# Fitting a minibinder to an Lcl C-terminal domain

A phenylalanine, set in a loop right after an aspartate, is the landmark of this site on a bacterial Lcl C-terminal domain-containing protein. Several side chains of the starting binder, a helical protein of 67 residues, gather around its ring.

Target sequence: MNDQPRFVDNGDGTIQDNKTGLAWAKKDSFQIAGDWVNFQEALQLIDQLNKKDYLGFHDWRMPEKEEIAELYNPEFKLNARSNKEIHISDLFEPGCGIGSWCLPFDQQAAFYFEFQGGNAQHYDQDFTQGYVRPVRLWPDD

Starting binder: NRIEEAMEKLSDAEKRLVLKLAAFIAAARASGSSSAEEKIRRAVSMLKSQGAEFREVAAIVLRILNQ

Computed backbone of the complex, before any changes:
């Protein structure tokens, strides 16, 4: 069995997941940009992060539902905004949002993953406001 | 007025969120879309349930919706 920790703080503003080979932004969209986002605004934020090479990277993307779900573990405890307890690693920045937009989407709705219960649900793309946690592929080298 | 007074107590981010949702309400009314109004009402209800940080925003937007 691999004795590496599941998650590692890379020290560059990213959190590496040793299971999936993904790296996550340590801060979410509200911590980065200071606003809640609907789904399209979340995509726009990610585009802007790539244009400015946020943390030195330009391959940020919206997570897939299956990818964001890998952050959830009922054993993990982190204080999100408004002192809400969520179940992702405490290596992530405290005071983050309670969920994240994720793929897939259609013309009316997108998935939103909630870290309190570990569930994804469809929400209207325009009217529902939330957060996004950017992700990228972490090279092994 | 009372909405303006409530708005003055909000952070800048909360003000921007209220204005965004108010614009959606205005657009839904201009188009006569009861479906869009219903979706906005559900979104505000879900926002309200997410925590105390949304209580003031939700209250203001619901007041606009109920006009």

That landmark is the target's Phe127, which binder helices 2 and 3 both touch. Helix 2 also meets the target's Phe30, Asp35, Trp36, Glu41 and Gln129, while helix 4 reaches its Trp36, Ser82 and Tyr131.

All structures and binding effects here are computed, not measured. Each step makes substitutions in the binder and is compared with the parent sequence, the best design up to that point.

## Step 1: N1S, L17M, L47M

Binder Leu17 rests against target Trp36 and Gln129, while Asn1 and Leu47 have no lasting partners. The set is predicted to be harmless, and the parent sequence stays. Met17 keeps leucine's contacts, plausibly because it is flexible and similar in size, and Met47 reaches target Gln129.

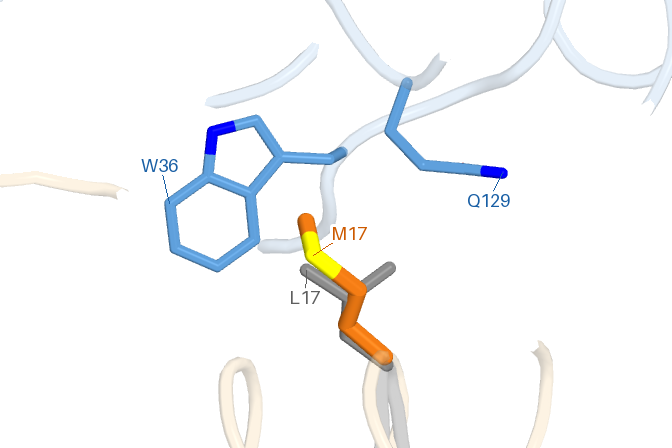
L17M beside target Trp36 and Gln129, with the old side chain gray, the new one orange and target residues blue. Only one of the repeated predictions is pictured each time, with dashes for its possible hydrogen bonds; a bond that most other predictions lack is treated as absent in the text.

## Step 2: F24S, R42E, L47M

Binder Phe24 lies against target Asp126 and Phe127; Arg42 and Leu47 make no regular contact. Predicted affinity increases, and all three substitutions carry forward. Ser24 still touches Phe127, and Met47 meets target Thr128 and Gln129. Binder Ala43 gains Thr128, while Glu42 stays uninvolved. The target loop may sit more snugly, but no single substitution can take the credit.

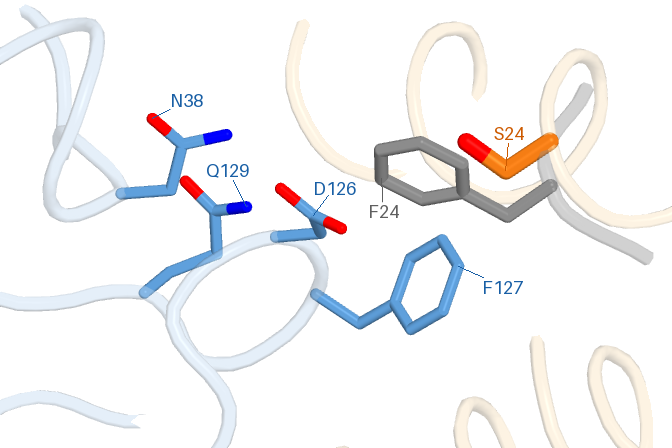
F24S with target Asp126, Phe127 and Gln129.

## Step 3: A43N

Binder Ala43, in helix 3, nestles against target Phe127 and Thr128. Asparagine here is predicted to be very harmful. It keeps only Phe127, and binder Ser24 and Met47 lose their hold on the same loop. A larger, polar side chain probably pushes the surfaces apart.

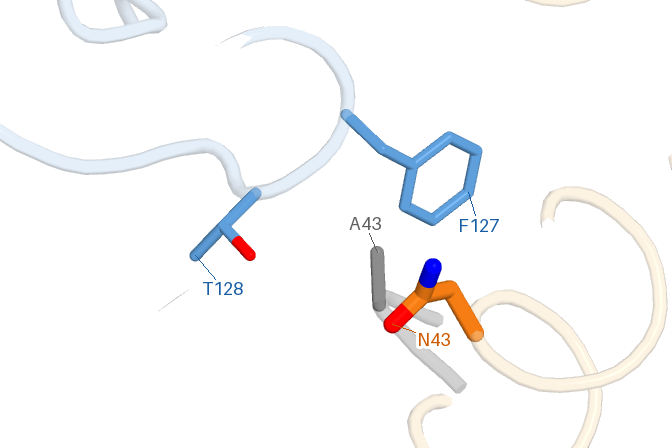
A43N with target Phe127 and Thr128.

## Step 4: L17D, Q50M, E53D

In the binder, Leu17 touches target Trp36 and Gln129, Gln50 touches target Ile98, and Glu53 hydrogen-bonds to target Tyr131. Predicted affinity decreases sharply, and no reliable binding arrangement emerges. A charge beside the tryptophan could be costly, as could a shorter acid at 53.

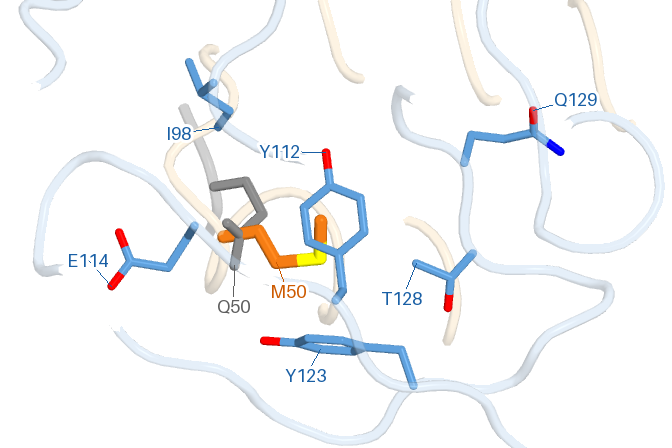
Q50M amid target Ile98, Tyr112, Tyr123 and Thr128.

## Step 5: L17V, A43V, M46F

These substitutions replace binder Leu17 by target Trp36, Ala43 by target Phe127 and Thr128, and Met46 on target Tyr123. Together they are predicted to be harmful. Phe46 adds Thr128, but Val17 loses Trp36, and binder Met47 leaves the loop. Valine may be too short at 17 and too wide at 43.

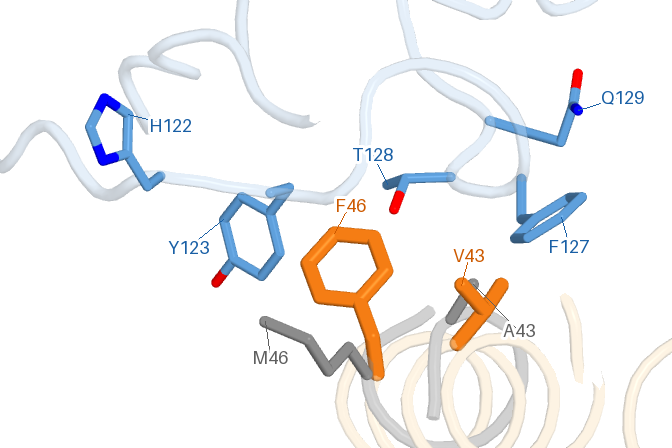
M46F and A43V near target Tyr123, Phe127 and Thr128.

## Step 6: R16L, L17I, A43L

Binder Arg16 forms a salt bridge with target Asp35 and a hydrogen bond to the target's Gly34 backbone. Leu17 and Ala43 adjoin target Trp36 and Phe127, respectively. Predicted affinity decreases steeply, leaving the binder's placement uncertain. Leucine cannot make arginine's polar bonds, though the other substitutions may matter as much.

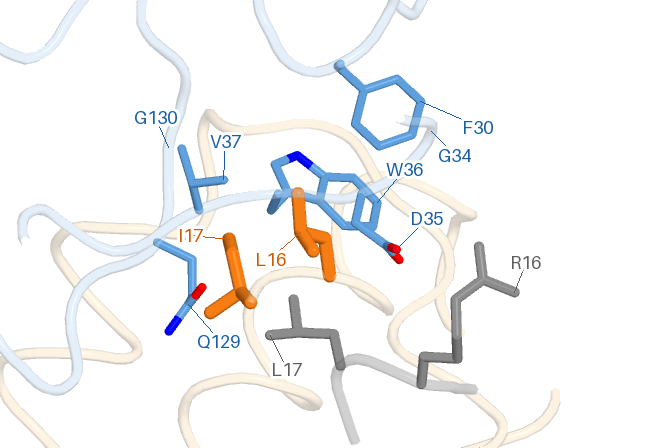
R16L and L17I, overlaid on the parent's pose, near target Gly34, Asp35 and Trp36.

## Step 7: E14Y, A43Q, M47Y

Binder Glu14 leans on target Trp36, while Ala43 and Met47 cover the target's stretch from Phe127 to Gln129. The combination is predicted to be strongly harmful. The binder shifts, and hydrogen bonds appear from Tyr14, Gln43 and Tyr47 to the target's Ser82, Thr128 and Gln129 backbone, respectively. Position 43 loses Phe127, so the new bonds apparently cannot repay a disturbed fit.

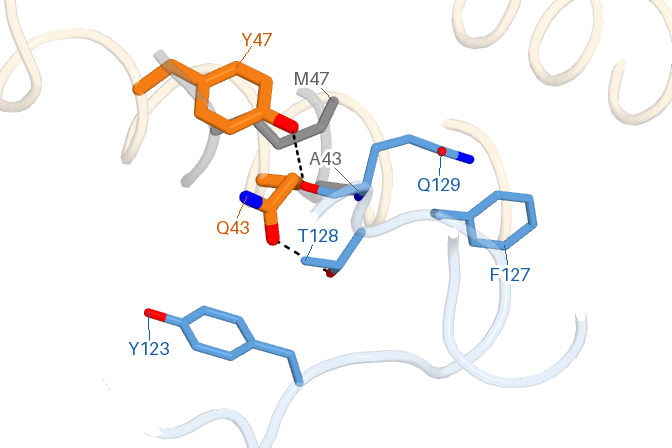
A43Q and M47Y with target Phe127, Thr128 and Gln129.

## Step 8: L17F

Binder Leu17, which contacts target Trp36 and Gln129, now changes alone. Predicted affinity decreases. Phe17 finds no stable partner, and binder Ala43 loses target Thr128. The rigid ring probably does not fit where leucine does.

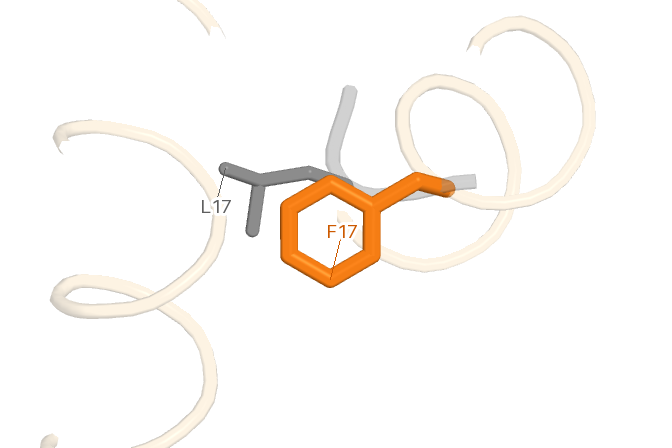
L17F, with the parent overlaid on the new pose and no target residue near enough to draw.

## Step 9: A13S, Q50W, E53L

Binder Ala13 touches target Phe30 and Trp36, Gln50 meets target Ile98, and Glu53 bonds to target Tyr131. This trio is predicted to be harmful. Trp50 spreads across target Ile98, Tyr112, Tyr123 and Thr128, but Ser13 loses Trp36, and Leu53 trades its hydrogen bond for packing. Those losses may outweigh the added surface.

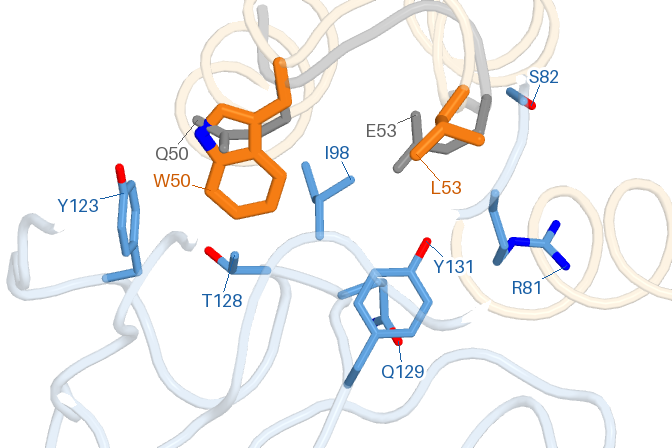
Q50W and E53L among target Arg81, Ile98, Tyr123 and Tyr131.

## Step 10: K39R

Binder Lys39, in helix 3, lies along target Phe127. The substitution is predicted to be helpful and joins the parent sequence. Arg39 keeps the ring contact and adds salt bridges to target Asp124 and Asp126. Its broad guanidinium group likely spans these acids better than lysine's single amine can.

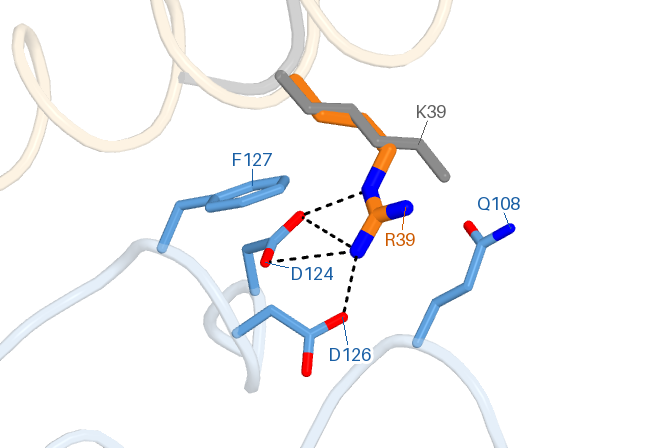
K39R with target Asp124, Asp126 and Phe127.

## Step 11: A36L, A52G, E53W

Binder Ala36 and Ala52 only graze target Phe127 and Lys84, respectively. Glu53 now pairs with target Arg81 as well as Tyr131. Predicted affinity decreases. Leu36 gains firmer contact with Phe127, but Trp53 merely brushes the target. Losing glutamate's polar bonds is a plausible cause, and glycine may loosen helix 4.

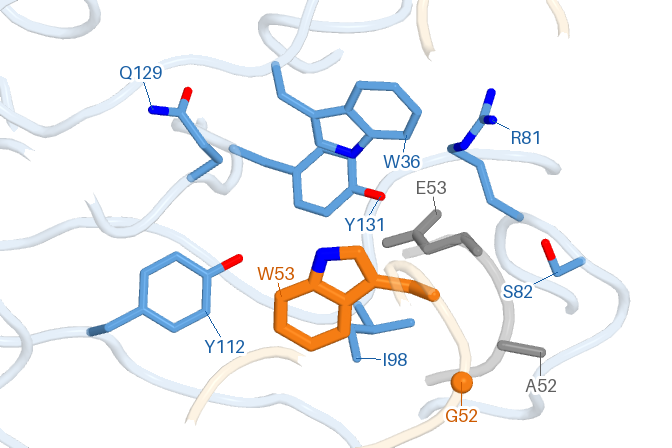
E53W and A52G near target Arg81, Ser82 and Tyr131.

## Step 12: R16N, S24N, E53K

Binder Arg16 and Glu53 form salt bridges with target Asp35 and Arg81, respectively, and Ser24 touches target Phe127. The predicted effect is severely harmful, with no dependable model of the complex. Removing one charge and reversing another probably spoils both ion pairs.

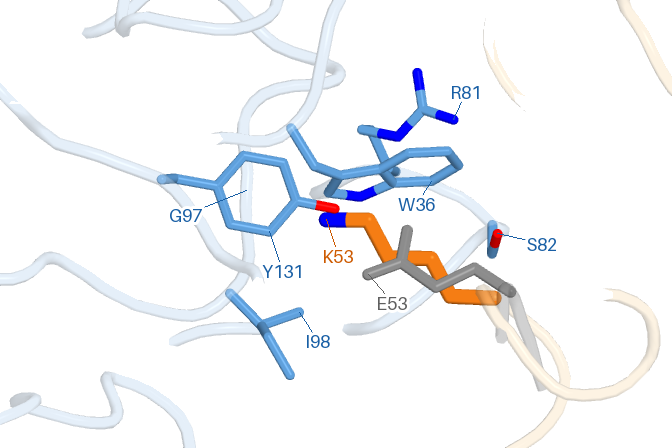
E53K, overlaid on the parent's pose, near target Arg81 and Tyr131.

## Step 13: A13F, E14F, M47T

Binder Ala13 and Glu14 flank target Trp36, and Met47 lies across target Thr128 and Gln129. A large decrease in predicted affinity follows. Both phenylalanines touch Trp36, but position 13 loses target Phe30, Thr47 hardly reaches the loop, and binder Glu53 releases target Tyr131. Extra bulk in one patch and too little in another may unseat the binder.

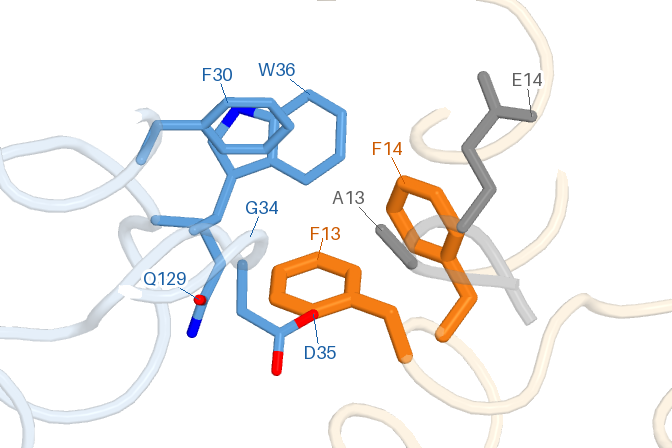
A13F and E14F beside target Phe30, Asp35 and Trp36.

## Step 14: A13S, R39E, E53A

Binder Ala13 sits by target Phe30 and Trp36, Arg39 bridges target Asp124 and Asp126, and Glu53 engages target Arg81 and Tyr131. Predicted affinity decreases greatly. Glu39 puts negative charge beside Asp124, Ala53 makes no polar bonds, and Ser13 again loses Trp36. Repulsion likely compounds the lost attractions.

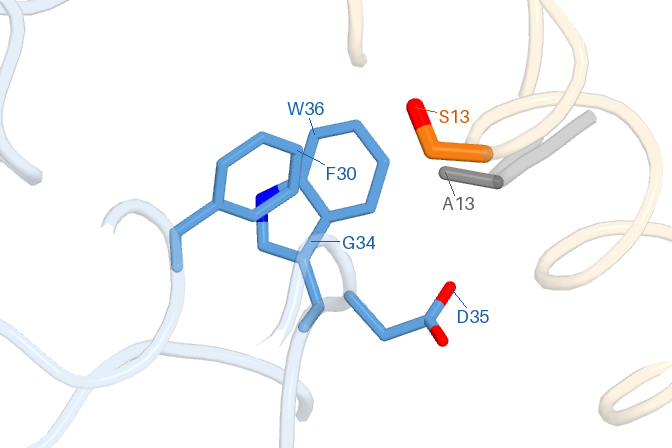
A13S with target Phe30 and Trp36.

## Step 15: Q50I

Binder Gln50, in helix 3, rests on target Ile98. Isoleucine in its place is predicted to be harmful. It contacts target Tyr123 instead, suggesting that shape matters more here than hydrophobicity alone.

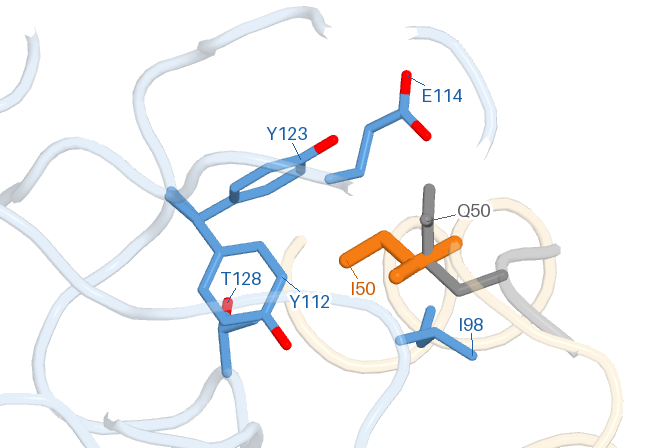
Q50I with target Ile98 and Tyr123.

## Step 16: L17I

Binder Leu17, against target Trp36 and Gln129, becomes its isomer. Predicted affinity decreases dramatically. The binder adopts a different pose, in which Ile17 has no persistent contact. Isoleucine branches nearer the backbone, as valine does, and that shape seems ill suited to this spot.

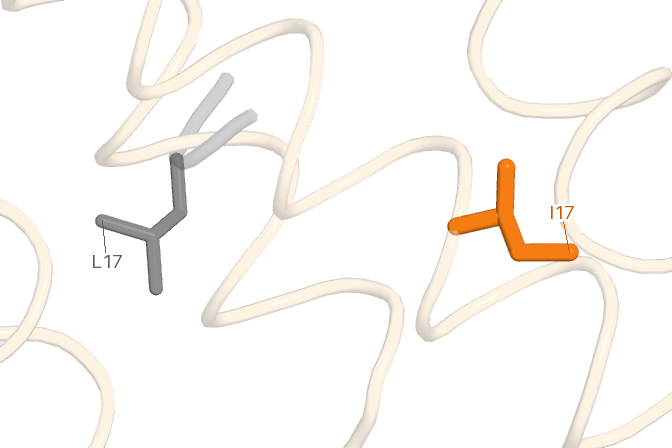
L17I, with the parent overlaid on the new pose and no target residue close enough to show.

## Step 17: M46I, A52P, F54Y

Binder Met46 touches target Tyr123, Ala52 skims target Lys84, and Phe54 lies against target Trp36 and Gln129. The set is predicted to be helpful, and all three enter the parent sequence. Ile46 keeps Tyr123, and Pro52 meets target Ser82. Tyr54 preserves the ring's contacts while hydrogen-bonding to Trp36 and the Gln129 backbone. Its hydroxyl is an appealing explanation, but it is never tested alone.

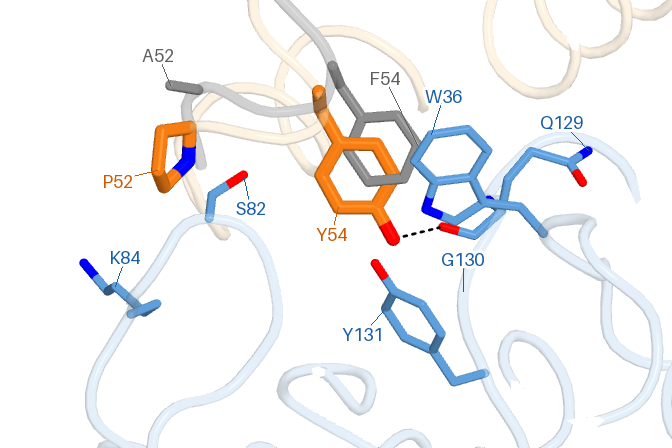
F54Y and A52P with target Trp36, Ser82 and Gln129.

## Step 18: N66D

Binder Asn66, near the end of helix 4, has no regular target partner. The substitution is predicted to be harmless but brings no clear gain, so it is not kept. Asp66 likewise stays out of the interface.

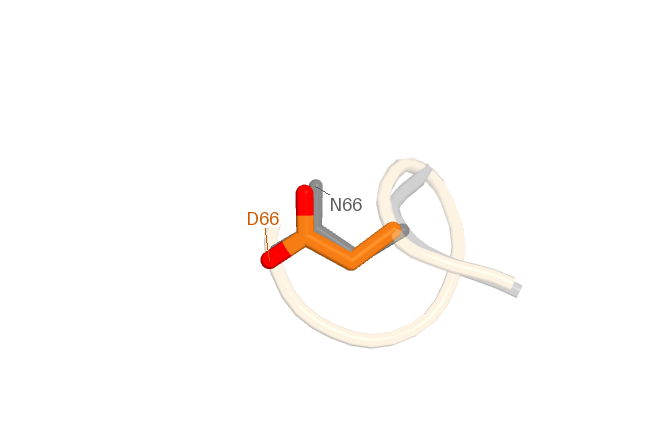
N66D, with no target residue close enough to appear.

## What this target wants from a binder

The best design comes from step 17 and carries F24S, K39R, R42E, M46I, L47M, A52P and F54Y. Its predicted affinity is far above that of the start, and its interface is modelled with confidence.

Final binder: NRIEEAMEKLSDAEKRLVLKLAASIAAARASGSSSAEERIREAVSIMKSQGPEYREVAAIVLRILNQ

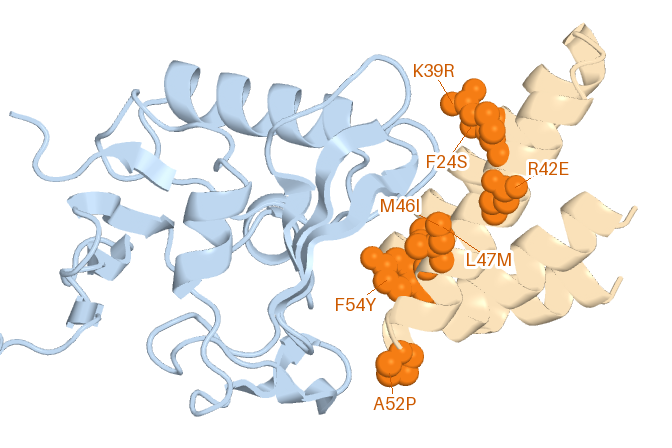
The final complex, with the target pale blue, the binder pale orange and side chains changed from the start as orange spheres.

Around target Phe127 and its loop, the predictions favor a small alanine at binder position 43 and an arginine at 39 that reaches the neighboring aspartates. Ser24, Ile40 and Met47 complete that patch, although their separate contributions are unresolved.

Around target Trp36, they favor binder Leu17, with methionine apparently tolerated, and support Ala13 and Tyr54 on evidence from combined substitutions. Elsewhere, the favored binder keeps Arg16 opposite target Asp35, Lys20 (never varied) opposite Glu41, Gln50 against Ile98 and Glu53 bonded to Tyr131.

The predictions argue against isoleucine or phenylalanine at binder position 17, larger residues at 43 and isoleucine at 50. Less directly, they discourage negative charge at 39 and removing the charges at 16 and 53. Preserving the close fit while adding well-placed polar bonds is favored over simply adding bulk.